# Reading the interface between a minibinder and acylphosphatase

Target, acylphosphatase from Coriobacteriales: MAAGAMDVDEVIARWDIDEPVRLALTFCGTVQGVGFRWTTQALARAAGVGGWVRNEDDGTVSSELQGTGHAVCRVLAGLRDQFADARSSYEFLRRMGLGFSVASCERMPLSGASSHPDLEVRA

Starting minibinder, 64 residues: PFDIAKLSKKDKRKFAKHFLKFQKKYGADEEALGDISEYVEDDNPDKLSDETVQKALDFIEANP

This is the structural model for those sequences.
């Protein structure tokens, strides 16, 4: 893993707070061709999180997620569970080459009050 | 790079089961995933039909 990459649980520990946040994130690892963007959208819908998610040409996925820190962190926890999964499935996912880290996470100013009812999947 | 098409048959079933489990749990759009009533919450991927496995993989390939 490149220097500076974070475990998703480190990001959750920092941002699982009871206030609105807008986080700009880059995910690295096996994140394209696995349903990552669509899973992000499903999780965001369930958690009431807005923003967008996009595949990048370098193989990473970039995203902005806006909601309470708790809600954004539920999205992150779901991605961890699906693509770097907990106990019973973890070795199976790793054996297939799945797994991801957070290459960067930065807090942005909140966007307007009508931030999206659904997270936008960008190409 | 990771390539679903190159996974063994056994690994394709495990991946599809895992994907569908989470999509059902979070209320993913059933119209986008087709008829997911066939999959079960059983952790055994061998209980999924070949058709259900292929539908899940086709969805992912169409939405990389």
């Amino acid at each position: 893993m490149a220097a500076g990459a974070m475990d998703v649980d480190e990001v959750i520990a920092r941002w699982d707070i009871d206030e609105p946040v807008r986080l700009a994130l880059t995910f690295c690892g096996t994140v394209q061709g696995v349903g990552f963007r669509w899973t992000t959208q499903a999780l965001a819908r369930a958690a009431g999180v807005g923003g967008w998610v996009r595949n990048e040409d370098d193989g990473t996925v970039s995203s902005e997620l806006q909601g309470t820190g708790h809600a954004v962190c539920r999205v992150l926890a779901g991605l961890r569970d699906q693509f770097a999964d907990a106990r019973s499935s973890y070795e199976f996912l790793r054996r297939m080459g799945l797994g991801f880290s957070v290459a960067s996470c930065e807090r942005m100013p909140l966007s307007g009050a009508s931030s999206h009812p659904d997270l936008e999947v960008r190409a | 790079p990771f390539d679903i098409a190159k996974l063994s048959k056994k690994d394709k079933r495990k991946f599809a089961k895992h994907f569908l489990k989470f999509q059902k749990k979070y209320g993913a759009d059933e119209e986008a995933l087709g008829d997911i009533s066939e999959y079960v919450e059983d952790d055994n991927p061998d209980k999924l039909s070949d058709e259900t496995v292929q539908k899940a993989l086709d969805f992912i390939e169409a939405n990389p």

The site includes a target loop around V34, a helix carrying W38 and L43, and a neighboring surface formed by Q82, F92, R95 and M96. The binder meets it with two helices and their flanking loops. All structures and outcomes here are computed, so gains and losses reflect predictions rather than measured affinities. Each design is compared with the baseline, the best design up to that point.

## The C-terminal end and second helix

The first design combines A28S and P64S. A28 only grazes target A42, while terminal P64 makes backbone hydrogen bonds to target G33 and N55. Predicted binding is improved, and both swaps enter the baseline. S28 has no steady partner, but S64 lies against target G33, hydrogen-bonds to the G35 backbone, and reaches R37 and N55 through its own backbone. A small, flexible polar residue probably suits this loop, though neither swap is tested alone.

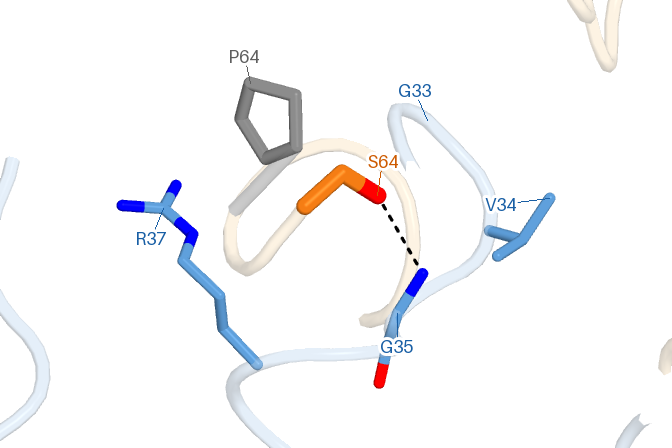
P64S beside target G33, V34, G35 and R37, with the old side chain gray, the new one orange and target residues blue. These views use one predicted model apiece and draw its polar contacts as dashes; the discussion ignores those that don't recur across predictions.

S64W replaces that serine, nestled against target G33 and G35, with tryptophan. The result is a large predicted loss. The binder can no longer be placed reliably, perhaps because the bulky ring cannot fit so near the target backbone.

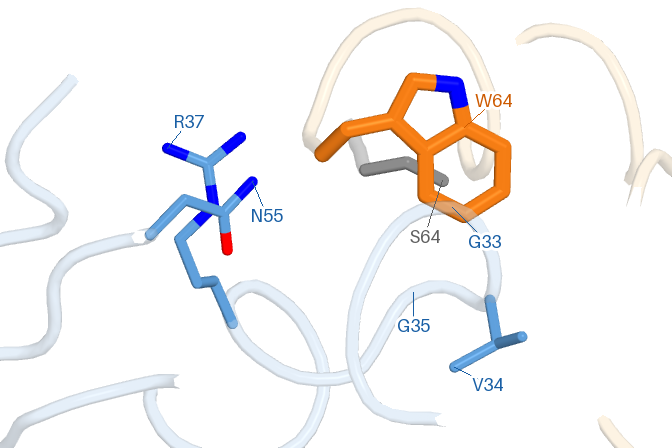
S64W beside target G33, G35, R37 and N55.

In the second helix, I60 rests on target V34. With I60D, predicted binding is sharply reduced. No convincing complex emerges, plausibly because burying a charge against valine strips away water without offering a polar partner.

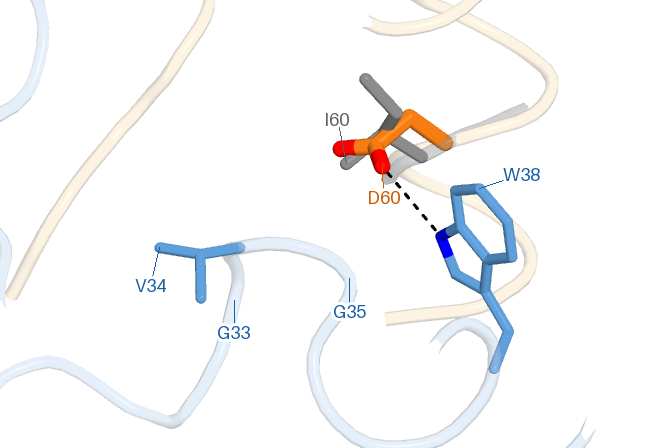
I60D near target V34 and W38.

F59Y adds a hydroxyl to the ring that leans on target W38. This brings a predicted loss. Y59 keeps the contact and adds a hydrogen bond to W38, but binder H18 loses touch with target Y90 and L93. Accommodating the hydroxyl may shift the binder at a cost elsewhere.

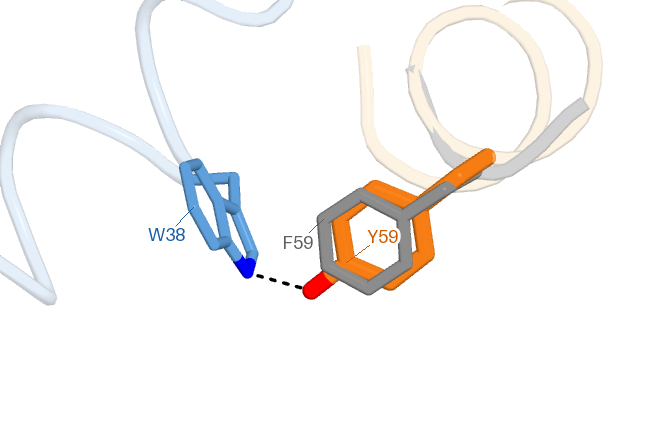
F59Y against target W38.

## The first helix and the loops

F15V and F22Y change two rings in the first helix. F15 covers target V34, F92 and M96, while F22 sits among target W38, T39, A42, L43 and Q82. The predicted loss is large, and the binding arrangement becomes uncertain. Valine may leave a cavity, or tyrosine may crowd an enclosed space.

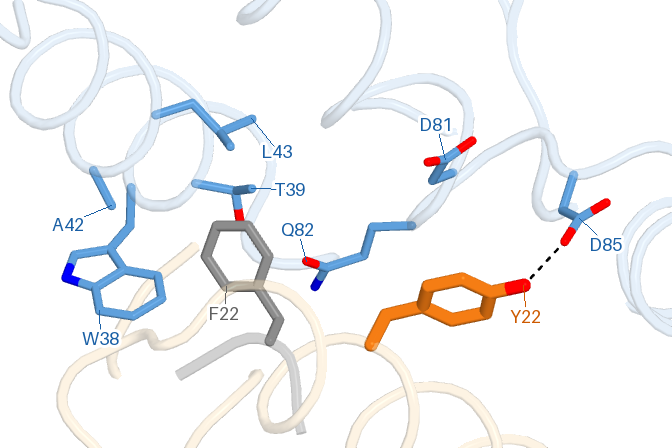
F22Y among target W38, T39, A42, L43 and Q82.

Another design pairs E31F with S64Q. Loop residue E31 forms a salt bridge with target R45, and S64 holds the target loop around G35. Predicted binding is reduced. F31 finds no lasting contact, while Q64 hydrogen-bonds to target G33 and R37 but not to G35 or N55. Glutamine may be too long to reproduce serine's bonds, although either swap could contribute.

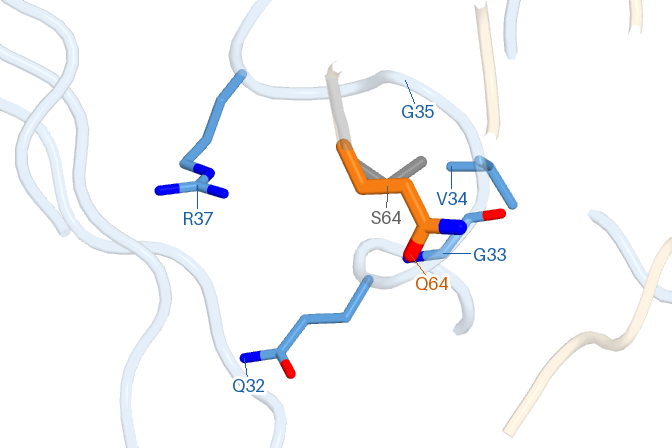
S64Q beside target Q32, G33, V34, G35 and R37.

Y26V shrinks a first-helix residue that touches target L43. Predicted binding is essentially unchanged, and the baseline keeps Y26. Valine still reaches L43, suggesting that this contact needs no ring. Elsewhere, binder Q23 gains hydrogen bonds while F15 and H18 give up some packing.

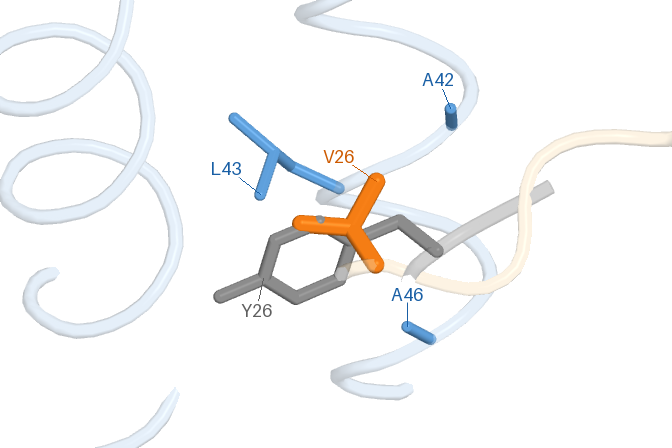
Y26V near target A42, L43 and A46.

H18N comes together with F22V. H18 hydrogen-bonds to target Q82 and contacts Y90, F92 and L93, while F22 lies along the target's W38 helix. The pair gives a predicted loss. N18 retains only a bond to target Q82, and V22 touches only target D81 and Q82. The smaller side chains probably leave too much surface uncovered.

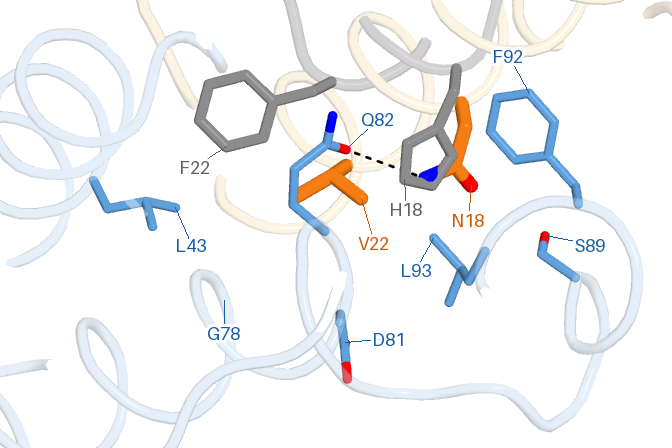
H18N and F22V near target L43, D81, Q82, F92 and L93.

E31L replaces the salt-bridge partner of target R45 with leucine. Predicted binding holds level, so E31 stays. L31 makes no persistent contact, which suggests that the salt bridge is worth little, as is common for exposed charge pairs. It also points tentatively to S64Q in the earlier E31F design.

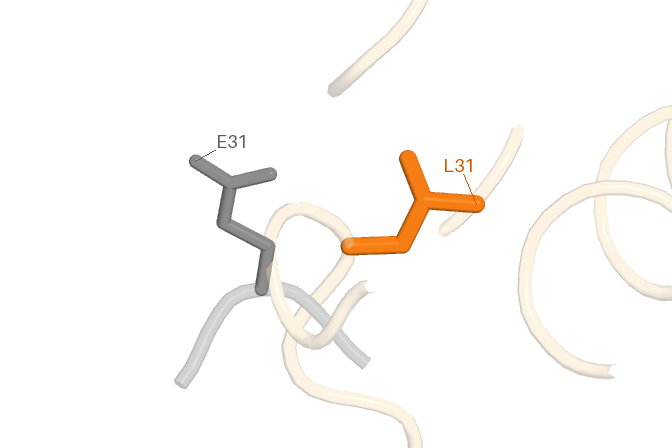
E31L, with the old binder laid onto the new pose and no target residue close enough to draw.

## Around target V34, F92 and M96

K14 lies on target F92, close to the like charge of R95, and F15 spans target V34, F92 and M96. Swapping both, as K14Q and F15Q, reduces predicted binding. Q14 still meets target F92, but Q15 keeps only M96. The lost hydrophobic coverage likely outweighs any relief from charge repulsion.

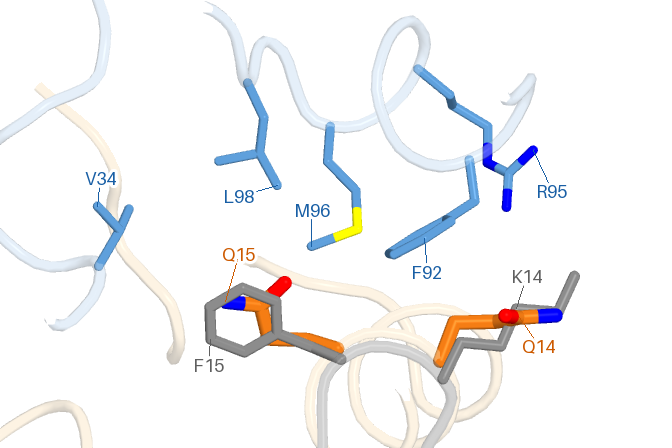
K14Q and F15Q near target V34, F92, R95 and M96.

K14H changes the same lysine beside target F92, while I60L reshapes the side chain on target V34. A predicted loss follows. H14 maintains the F92 contact, whereas L60 merely brushes target V34 and G35, and binder H18 loses a hydrogen bond to target Q82. Isoleucine's branching may fit better than leucine's, but histidine could share the blame.

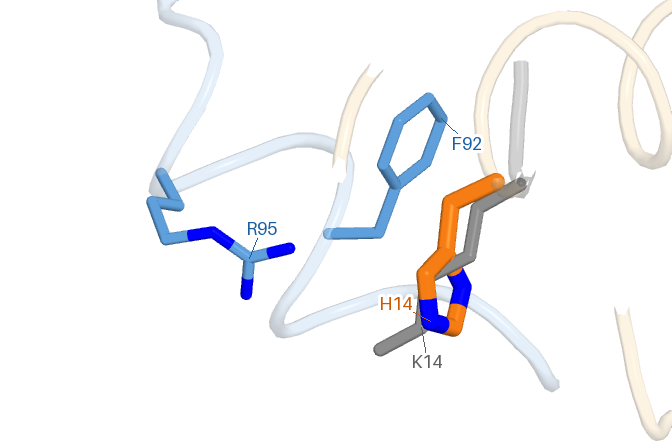
K14H beside target F92 and R95.

Near the N-terminus, F2M replaces a ring that contacts target T30, V34, M96 and L98. Predicted binding is reduced. M2 gains a backbone hydrogen bond with target Q32 but no longer reaches M96. A broad ring seems to fill this patch better than a flexible chain.

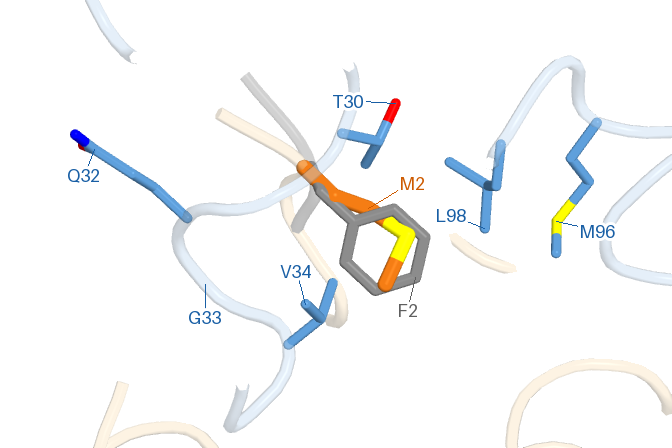
F2M among target T30, Q32, V34, M96 and L98.

K14M and E31Q neutralize the lysine near target F92 and R95 and the glutamate paired with target R45. This design yields a predicted gain and becomes the baseline. M14 rests on target F92 without a repelling charge, and Q31 has no stable partner. Since E31L made little difference, methionine is the likelier contributor, though it is not isolated. K14Q and K14H also eased the repulsion, but their companion swaps may have masked any benefit.

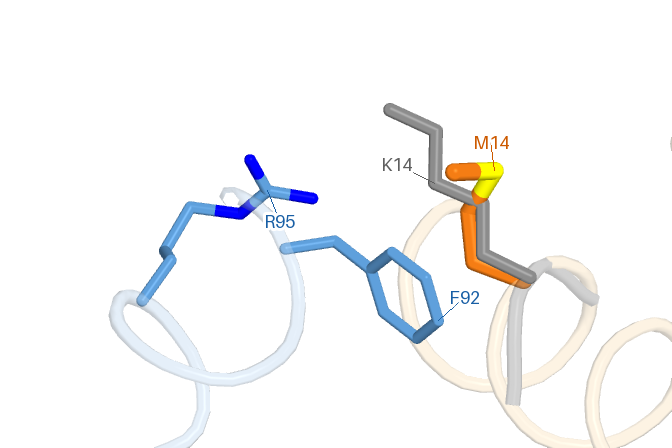
K14M beside target F92 and R95.

## Across the site, from target Q82 to W38

H18L and S64A replace side chains that hydrogen-bond to target Q82 and G35, respectively. Predicted binding is greatly reduced, with no dependable placement of the binder. Neither new side chain can form hydrogen bonds, so the design may have lost polar anchors in separate parts of the site.

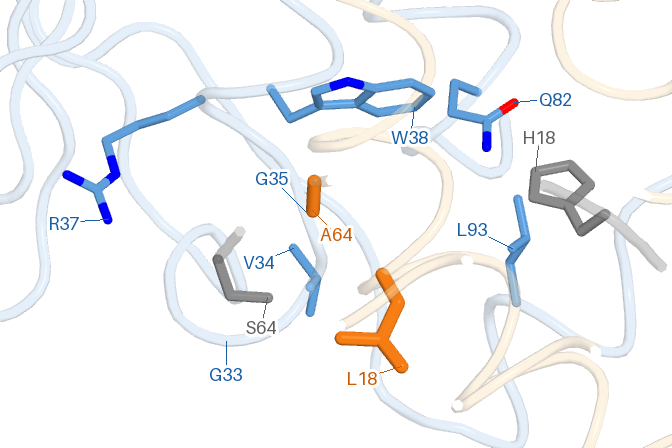
H18L and S64A, laid onto the earlier design's pose, near target G35, R37, Q82 and L93.

L7F enlarges a loop residue that sits against target M96. The outcome is a predicted loss. F7 touches the same methionine, so the contacts do not explain the difference.

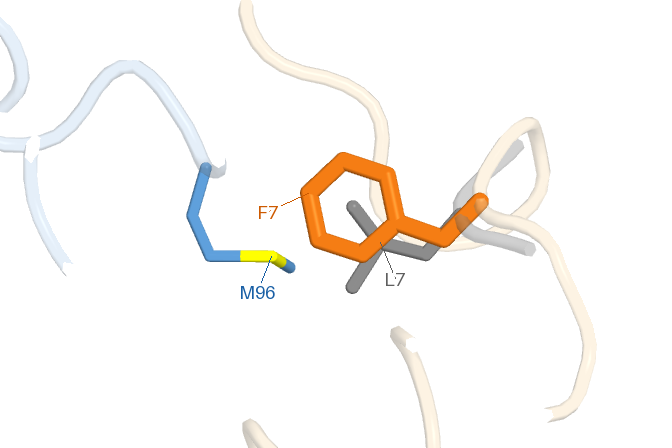
L7F against target M96.

Q23Y changes a first-helix residue with no consistent target contact in the baseline. Predicted binding is improved, and the swap is kept. Y23 settles against target W38, while binder Y26 gains contact with target A46 and binder S64 adds a hydrogen bond to the target V34 backbone. The new ring probably helps enclose the tryptophan.

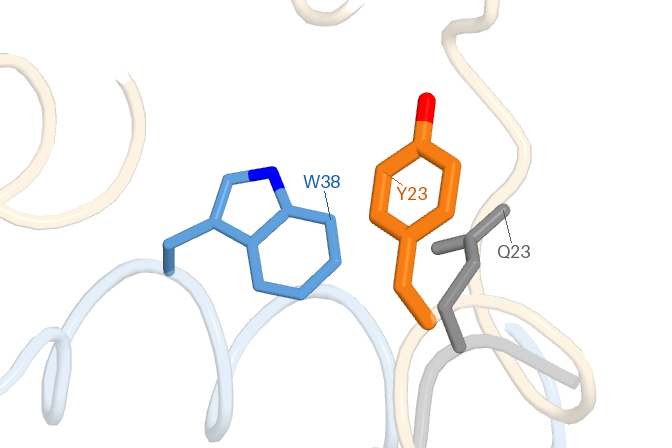
Q23Y against target W38.

## The interface as a whole

The best design carries K14M, Q23Y, A28S, E31Q and P64S. It shows a large predicted gain over the start, and its interface is modelled with confidence.

Final sequence: PFDIAKLSKKDKRMFAKHFLKFYKKYGSDEQALGDISEYVEDDNPDKLSDETVQKALDFIEANS

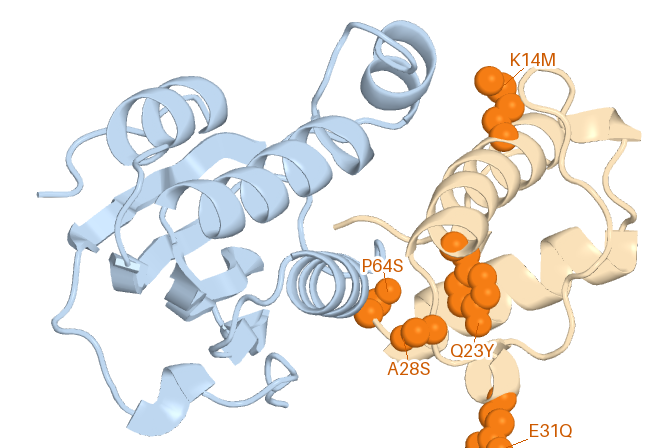
The whole final complex, with the target pale blue, the binder pale orange and side chains that differ from the start as orange spheres.

The predictions favor closely fitted hydrophobic coverage of two target regions. Binder F2, L7, M14, F15 and I60 cover the patch formed by target V34, F92, M96 and L98, with position 14 apparently best left uncharged beside target R95. Binder rings F19, F22, Y23 and F59 gather around target W38.

They also favor specific polar anchors: histidine at binder position 18 for target Q82, and a small serine at 64 for the target's G33–G35 loop. Binder positions 26 and 31 are more tolerant, and S28 ends up hydrogen-bonding to target R45.

The predictions argue against a negative charge at binder position 60, bulk at 64, and the seemingly mild swaps F2M, L7F and F59Y. Paired swaps also suggest leaving F15, H18 and F22 intact. On this target, an added hydrogen bond does not appear to repay lost packing.